# Tuning an antibody Fv against a Geoglobus HMA domain-containing protein

The target was an HMA domain-containing protein from Geoglobus: MRVKLELSGLTCHGCMMTVKNVLTKEGAKVVSIDLRSAEIEVDGDVERYIKAIERFGYSAKVVEASEP

The starting antibody Fv, numbered sequentially along each chain, was: VH: EVQLVQSGAEVKKPGSSVKVSCKASGYTDTPPFVHWVRQAPGQGLEWIGYINTYDDSTKYAQKFQGRVTLTSDKSTSTAYMELSSLRSEDTAVYYCARLGFGLLGMAVWGQGTTVTVSS VL: DIQMTQSPSSLSASVGDRVTITCRASEHDDIGLSWYQQKPGKVPKLLIYNADDLEEGVPSRFSGSGSGTDFTLTISSLQPEDVATYYCQHYEASQSTFGQGTRLEIK

The predicted pose of the binder on its target:
């Protein structure tokens, strides 16, 4: 499943890399990321990835979801 | 890269307040959180809280809630920690620290500020 | 707040020994665990982040492992300069907590 997230709270490249590394550690494939959005490929419940981002002071919400 | 330089040592009486500064110099492309950590003599590290210097939002450890105030001044790239109602057990070295690039660990530390609370 | 309990609180070992220090979290912590070294009179130094990732410039004899609530810092062959106190740390947006520290000495 391919999911596009809207991201909030990212102000720097290090912020983006932190989010990318968090999502990767949780098992997502990060297709793209910038300060305002990420596109990921995941199996199963997307909510765990949103929670992982939120644990580190950022916010995320699903804005698009599709099967590849 | 980024360096954190803290204000000098302080000697304070019980019941007073102390304000420690942490000035960032150099280039950084890391999250804008400034963390504060203290260490009493012979004791371990104790997290106090952080400030997000982008929007001035803060989080405090429960132990310090109500006595600590974290602020920042973007024009001088300086963060401040103010601790009020000082007691002798607040005697410690106070550190500021920042996360490293793309990682969830405090890779950059200030040199520490010794605060001594004595009558 | 999450509590981090280190074991042992102090340890004596010989040069060349394999040293293991453990850290137990009161709650699940897969991502935000780091390890620090603090030598006497010095500021803390980051060794390991994300439980098992080695910080740049840290000797390869240091390694981290674990997941969930149980984490381990290992020194594969103890060196004289490794005399220090070691701390684990849980980090997340709402809180951060250090373990109480493990003092490592050469016997």
């Amino acid at each position: 499943m391919r999911v596009k997230l809207e991201l909030s709270g990212l102000t720097c490249h290090g912020c983006m890399m932190t989010v990318k590394n968090v999502l990767t550690k949780e098992g997502a494939k990060v297709v793209s990321i910038d300060l305002r959005s990420a596109e990921i490929e995941v199996d199963g419940d997307v909510e765990r990835y949103i929670k992982a981002i939120e644990r580190f002071g950022y916010s995320a919400k699903v804005v698009e979801a599709s099967e590849p | 890269e980024v360096q954190l330089v803290q204000s000098g040592a302080e000697v304070k009486k019980p019941g007073s307040s102390v304000k420690v500064s942490c000035k960032a110099s150099g280039y950084t492309d890391t999250p804008p959180f400034v963390h504060w950590v203290r260490q009493a003599p012979g004791q371990g590290l104790e997290w106090i809280g952080y400030i997000n210097t982008y929007d001035d939002s803060t989080k405090y450890a429960q132990k310090f809630q109500g006595r600590v105030t974290l602020t920042s001044d973007k024009s001088t790239s300086t963060a401040y920690m103010e601790l009020s109602s000082l007691r002798s057990e607040d005697t410690a070295v106070y550190y500021c620290a920042r996360l490293g690039f793309g990682l969830l660990g405090m890779a950059v530390w200030g040199q520490g500020t010794t605060v001594t609370v004595s009558s | 707040d999450i509590q981090m309990t280190q074991s042992p609180s102090s340890l004596s070992a010989s040069v060349g020994d394999r040293v293991t220090i453990t850290c137990r979290a009161s709650e699940h912590d897969d991502i935000g665990l780091s390890w620090y070294q603090q030598k006497p009179g010095k500021v803390p130094k980051l060794l390991i982040y994300n439980a098992d990732d080695l910080e740049e410039g840290v000797p390869s004899r240091f390694s981290g492992s674990g997941s969930g609530t149980d984490f381990t810092l290992t020194i594969s062959s103890l060196q004289p300069e490794d005399v220090a106190t070691y701390y684990c740390q849980h980090y997340e947006a709402s809180q951060s907590t250090f373990g109480q520290g493990t003092r490592l000495e050469i016997k």

All structures and binding changes here came from computational prediction, not from lab measurement.

## H:P31M and H:F101L

The first mutant changed two heavy-chain residues (H: and L: mark the antibody's chains, and target residues have no prefix). H:P31 in CDR-H1 rested against C12, G14 and C15, while H:F101 in CDR-H3 lay against H13, G14 and M17. Predicted binding was greatly reduced. The mutant could not be placed reliably on the target. Losing a rigid proline and a broad aromatic face may have loosened the fit around G14, though neither substitution could be blamed individually.

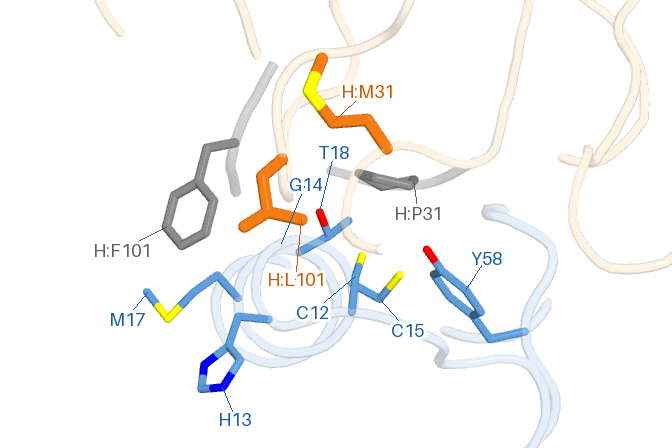
H:P31M and H:F101L laid onto the parent's pose near C12, G14 and M17, with old side chains gray, new ones orange and target residues blue. In every panel, a dashed line is a polar contact in that particular model; the text goes by what most predictions agree on, which may be fewer bonds.

## H:D29L and H:Y54S

H:D29 in CDR-H1 touched C12 and H13 and hydrogen-bonded to the backbones of H13 and G14. H:Y54 in CDR-H2 leaned on T11. The pair was predicted to weaken binding severely, and no dependable pose emerged. Leucine's side chain cannot hydrogen-bond and serine is much smaller than tyrosine, so either could have contributed.

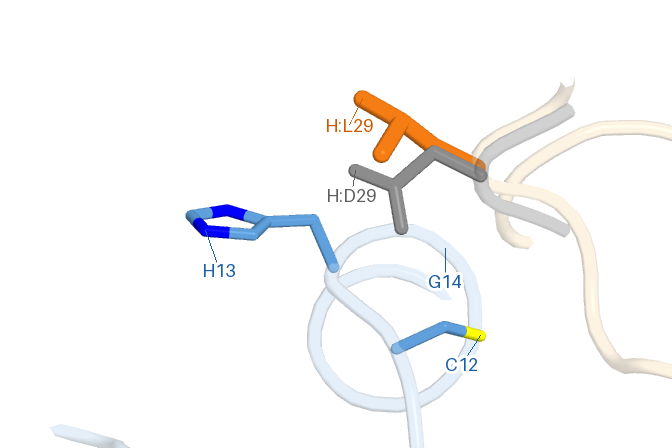
H:D29L laid onto the parent's pose beside C12, H13 and G14.

## H:G102R and L:D53N

The backbone of H:G102 in CDR-H3 hydrogen-bonded to N21, while L:D53 in CDR-L2 only grazed K25. These substitutions were expected to reduce affinity sharply. With the pose uncertain, there were no new contacts to interpret. A long, charged arginine may have been hard to accommodate beside the target helix, but its effect was not separated from the loss of charge near K25.

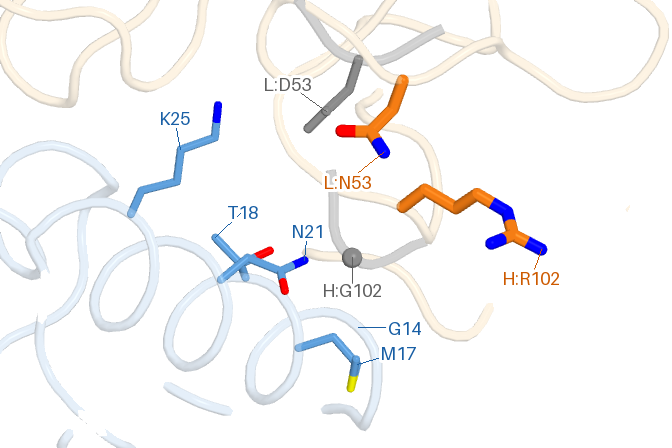
H:G102R and L:D53N with target residues including N21 and K25.

## H:D29T

This mutant changed only H:D29, the aspartate that met C12, H13 and G14. Threonine was predicted to impair binding, and the complex again lacked a reliable pose. Aspartate often caps the exposed backbone NH groups at the start of a helix, which is where H13 sits. Threonine is polar, but it may have lacked the reach or charge for that role.

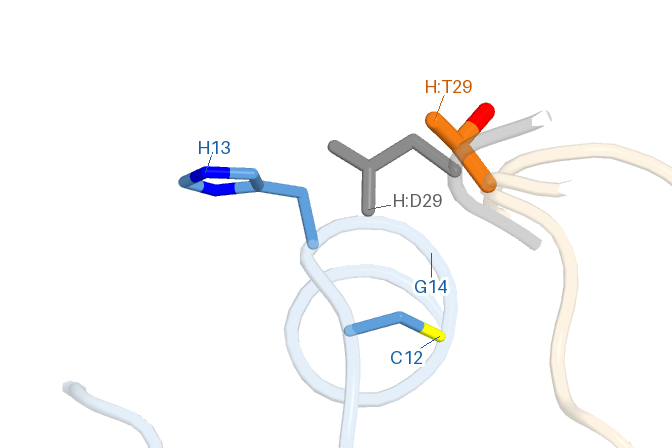
H:D29T beside C12, H13 and G14.

## L:N50I

L:N50 in CDR-L2 reached K25 through a backbone hydrogen bond. With isoleucine there, predicted binding was improved, and the mutant became the parent.

L:I50 packed against K25. Elsewhere, L:I31 gained contact with A52, while L:A93 stopped packing on R55. Lysine carries a long hydrocarbon stem beneath its charged tip, and a nonpolar neighbor probably suited that stem better than asparagine did.

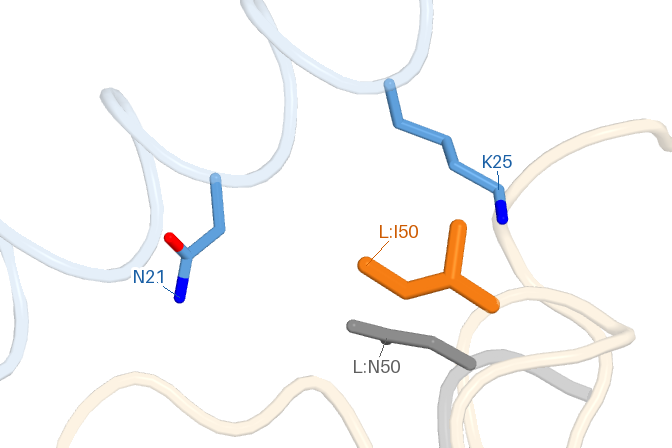
L:N50I near N21 and K25.

## H:G102S and L:Y91L

H:G102 supplied the backbone hydrogen bond to N21. L:Y91 in CDR-L3 lay against F56 and bonded to R55 through its own backbone. Predicted binding was reduced when both were replaced. No trustworthy pose was found, so the cause remained open: leucine gave up an aromatic partner for F56, and serine may have shifted the heavy-chain loop.

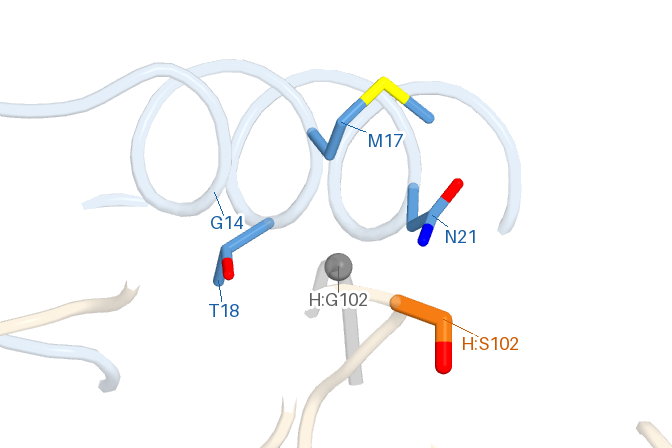
H:G102S near G14, M17, T18 and N21.

## L:D53S

In the current parent, L:D53 formed a salt bridge with K25. Substituting serine left predicted binding essentially unchanged, and the parent was retained. The serine made no consistent target contact. The salt bridge thus appeared dispensable, perhaps because neighboring L:D52 also offered the lysine a negative charge.

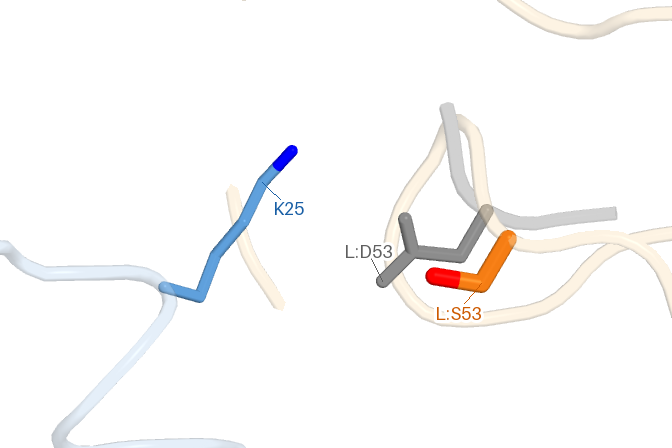
L:D53S beside K25.

## H:G102T

Here the glycine whose backbone bonded to N21 was replaced on its own. The substitution was predicted to weaken binding.

Threonine only brushed N21, and the disturbance spread. H:D29 lost its hydrogen bond to H13, H:P31 came off C12, and H:F101 came off M17. A side chain branched so close to the backbone may have favored a loop shape that displaced the surrounding residues.

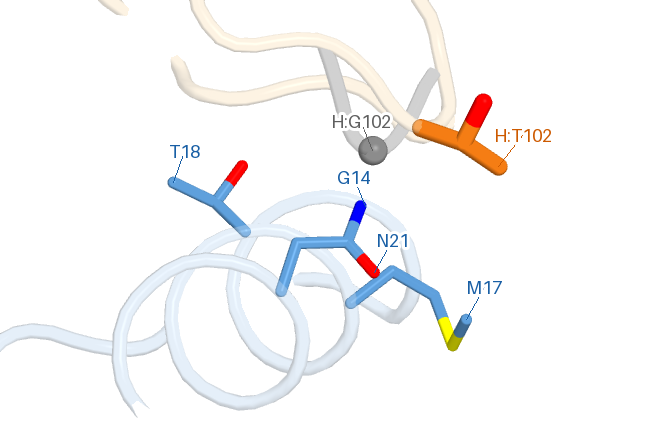
H:G102T near G14, M17, T18 and N21.

## L:E92P

L:E92 in CDR-L3 both packed against R55 and formed a salt bridge with it. Predicted binding was about the same with proline, which was not carried forward. Proline made only a glancing contact with R55, but L:A93 regained its packing there and H:F33 settled against G57 and Y58. Those gains may have offset the missing charge pair.

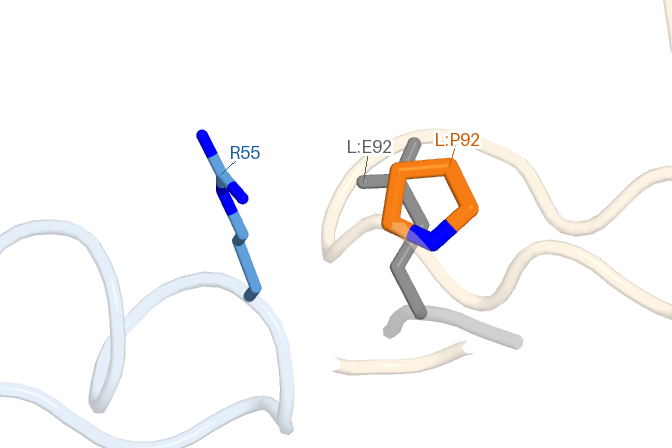
L:E92P beside R55.

## L:I31R and L:Y91F

L:I31 in CDR-L1 packed against A52 and F56, and L:Y91 contacted F56 and R55. The double substitution was expected to reduce affinity.

The arginine reached E26 and formed a salt bridge, while the phenylalanine was left at the fringe of F56. A new charge pair apparently did not make up for poorer packing on this nonpolar patch, although the two substitutions' shares were unresolved.

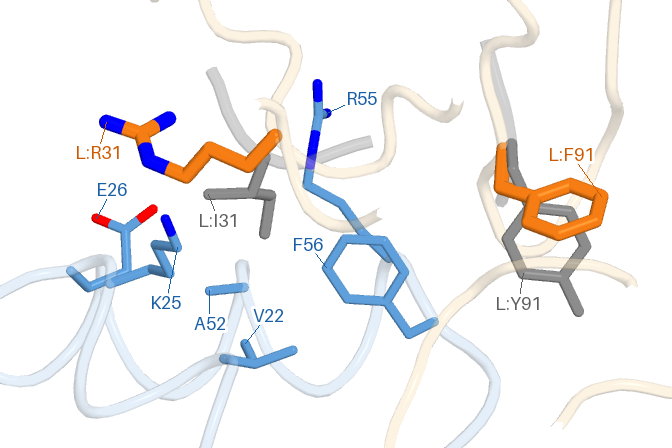
L:I31R and L:Y91F with target residues including E26, A52, R55 and F56.

## H:G102T and L:D29Q

This mutant altered the glycine bonded to N21 together with L:D29, a CDR-L1 residue salt-bridged to R55. It was predicted to impair binding.

Neither new residue held a lasting contact. H:L103 picked up G14, but H:D29 lost its hydrogen bond to H13, H:P31 left C12, and H:F101 left H13. This resembled the disruption from H:G102T alone, so it said little about the value of L:D29.

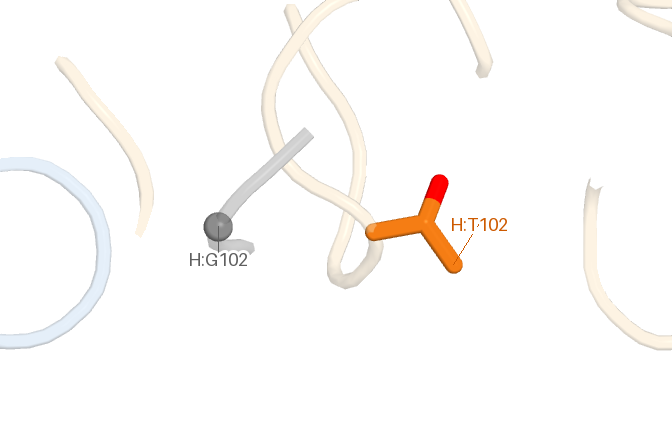
H:G102T, with the parent laid onto the mutant's pose and no target residue close enough to draw.

## L:D53E

Glutamate kept the charge of the aspartate paired with K25 but lengthened the side chain. Predicted binding was unchanged, and the parent stayed. L:E53 made only marginal contact with the lysine, further suggesting that a salt bridge from this position mattered little.

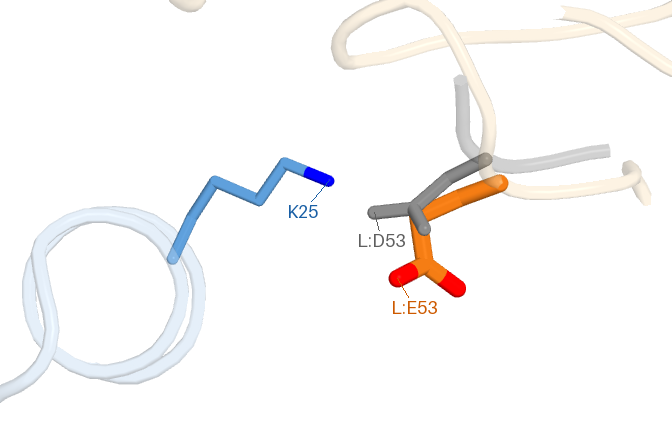
L:D53E beside K25.

## H:P31Q

H:P31 sat against C12 and C15 in this parent. Glutamine was predicted to have little effect on binding and was not adopted. It kept the C15 contact and traded C12 for a hydrogen bond to T18, apparently an even exchange. Proline was therefore not the only residue this position could accept.

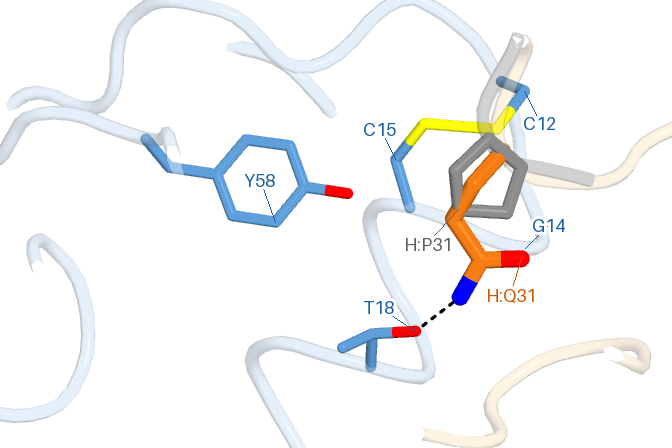
H:P31Q near C12, C15 and T18.

## H:F101H

H:F101 covered H13, G14 and M17. With histidine in its place, predicted binding was reduced.

The histidine found no stable contact. H:F33 gained Y58, but H:D29 lost its bond to H13, H:P31 lost C12, and H:L104 lost T18. The smaller, more polar ring was probably a poor match for methionine and the exposed surface at glycine, so aromatic character alone did not seem sufficient.

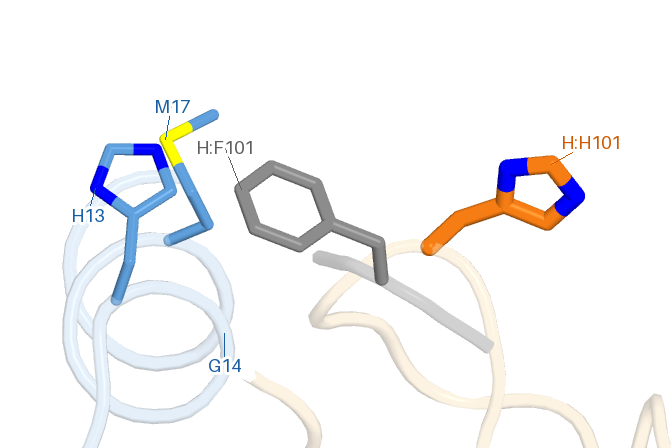
H:F101H near H13, G14 and M17.

## H:A107G

H:A107 in CDR-H3 had no persistent contact with the target. Removing its methyl group was predicted to strengthen binding, and this mutant became the parent.

Glycine made no steady contact either. Instead, H:F33 packed against G57 and Y58 and H:L104 reached N21, while H:P31 released C12 and L:I31 released F56. The effect was presumably indirect, with extra room or backbone freedom letting the loops settle differently.

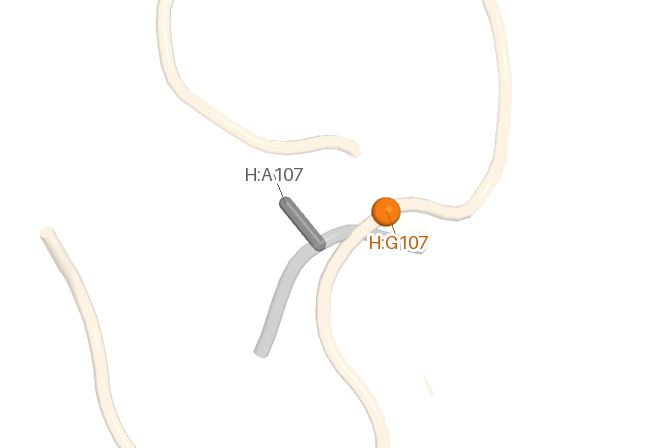
H:A107G, with no target residue close enough to draw.

## H:P31E and L:Y91F

H:P31 now lay against G14 and C15, while L:Y91 still packed on F56 and bonded to R55 through its backbone. Together, the substitutions were expected to reduce affinity substantially.

Glutamate touched C15 and hydrogen-bonded to T18, much as glutamine had. Phenylalanine kept the tyrosine's contacts, though L:A93 lost F56. These modest changes did not explain so large a drop. A partly buried charge or the missing hydroxyl might have been responsible, but neither substitution was tested alone.

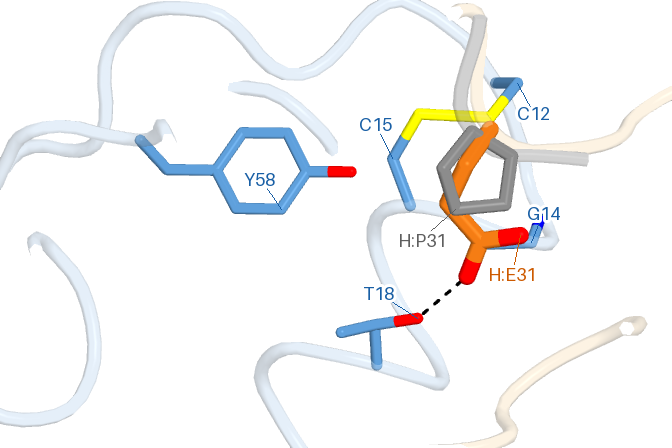
H:P31E near G14, C15 and T18.

## H:G102P and L:D53S

This pair replaced the glycine bonded to N21 and the aspartate salt-bridged to K25. It was predicted to improve binding, and both substitutions were carried into the new parent.

Proline preserved the backbone bond to N21, and serine hydrogen-bonded to K25. H:L103 gained packing on G14 and a backbone bond to T18, and L:H90 reached R55. In exchange, H:F101 left H13 and G14, and L:I50 lost a backbone bond to K25.

Proline may have fixed CDR-H3 in a useful shape that arginine, serine and threonine did not favor. L:D53S had been neutral earlier, which hinted at a larger role for proline, but neither was tested alone in this background.

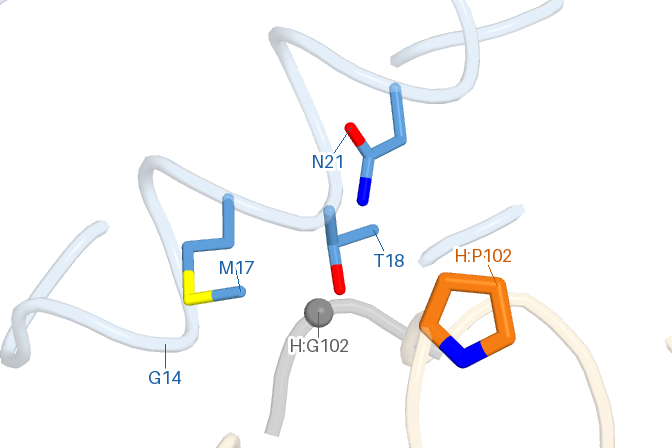
H:G102P near G14, M17, T18 and N21.

## L:S53V

Valine replaced the serine that hydrogen-bonded to K25. Predicted binding was strongly reduced, so the serine stayed.

Valine scarcely met the lysine, L:I50 lost its packing on F56, and L:H90 lost R55. Since aspartate, glutamate and serine had all been tolerated, the missing bond alone seemed an unlikely explanation. A branched, nonpolar side chain may have disturbed CDR-L2 and its neighbors.

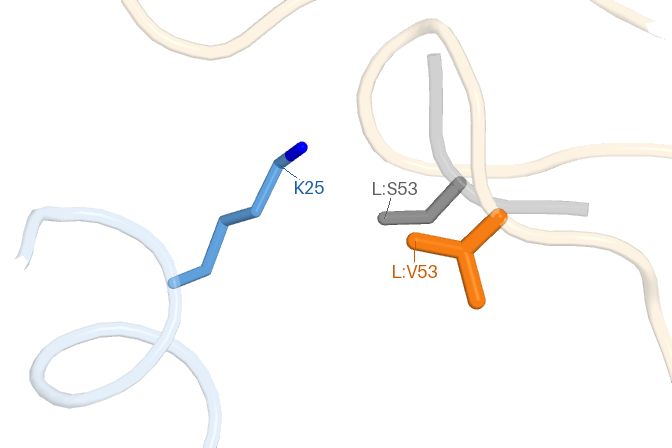
L:S53V beside K25.

## The resulting design

The best design combined H:G102P, H:A107G, L:N50I and L:D53S. Its interface was modelled with confidence, and its predicted binding was greatly improved over the start.

Its sequence was: VH: EVQLVQSGAEVKKPGSSVKVSCKASGYTDTPPFVHWVRQAPGQGLEWIGYINTYDDSTKYAQKFQGRVTLTSDKSTSTAYMELSSLRSEDTAVYYCARLGFPLLGMGVWGQGTTVTVSS VL: DIQMTQSPSSLSASVGDRVTITCRASEHDDIGLSWYQQKPGKVPKLLIYIADSLEEGVPSRFSGSGSGTDFTLTISSLQPEDVATYYCQHYEASQSTFGQGTRLEIK

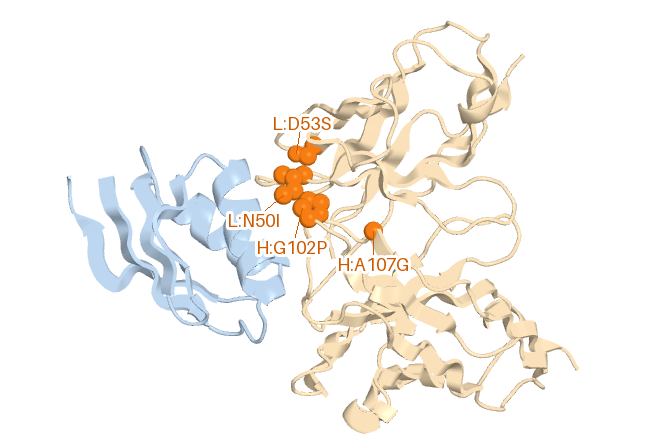
The final complex, with the target pale blue, the binder pale orange and side chains that differ from the start as orange spheres.

## What this target wants from a binder

At the start of the target helix bearing H13 and G14, the predictions favored aspartate at H:29 to hydrogen-bond with the backbone, and phenylalanine at H:101 against M17. Threonine and histidine, respectively, were poorer substitutes. H:31 accepted proline or glutamine beside C15.

Farther along that helix, CDR-H3 shape appeared to matter. The favored loop had proline at H:102, bonded through its backbone to N21, and glycine at H:107. H:L103 and H:L104 covered the nonpolar surface from G14 to V22. Threonine at H:102 was disfavored, as were the pairs that put serine or arginine there.

Around K25, the predictions favored isoleucine at L:50 against the lysine, with L:D52 supplying a counter-charge. L:53 was best kept polar, and valine there was one to avoid.

R55 and F56 drew backbone hydrogen bonds and packing from the light chain, notably L:Y91 and L:A93, with L:I31 nearby and L:D29 pairing with the arginine. Every mutant that replaced L:Y91 had reduced predicted binding, though each carried a second substitution. The salt bridges from L:53 and L:92 were expendable, so the predictions gave more reason to protect packing and backbone hydrogen bonds than to add charge pairs.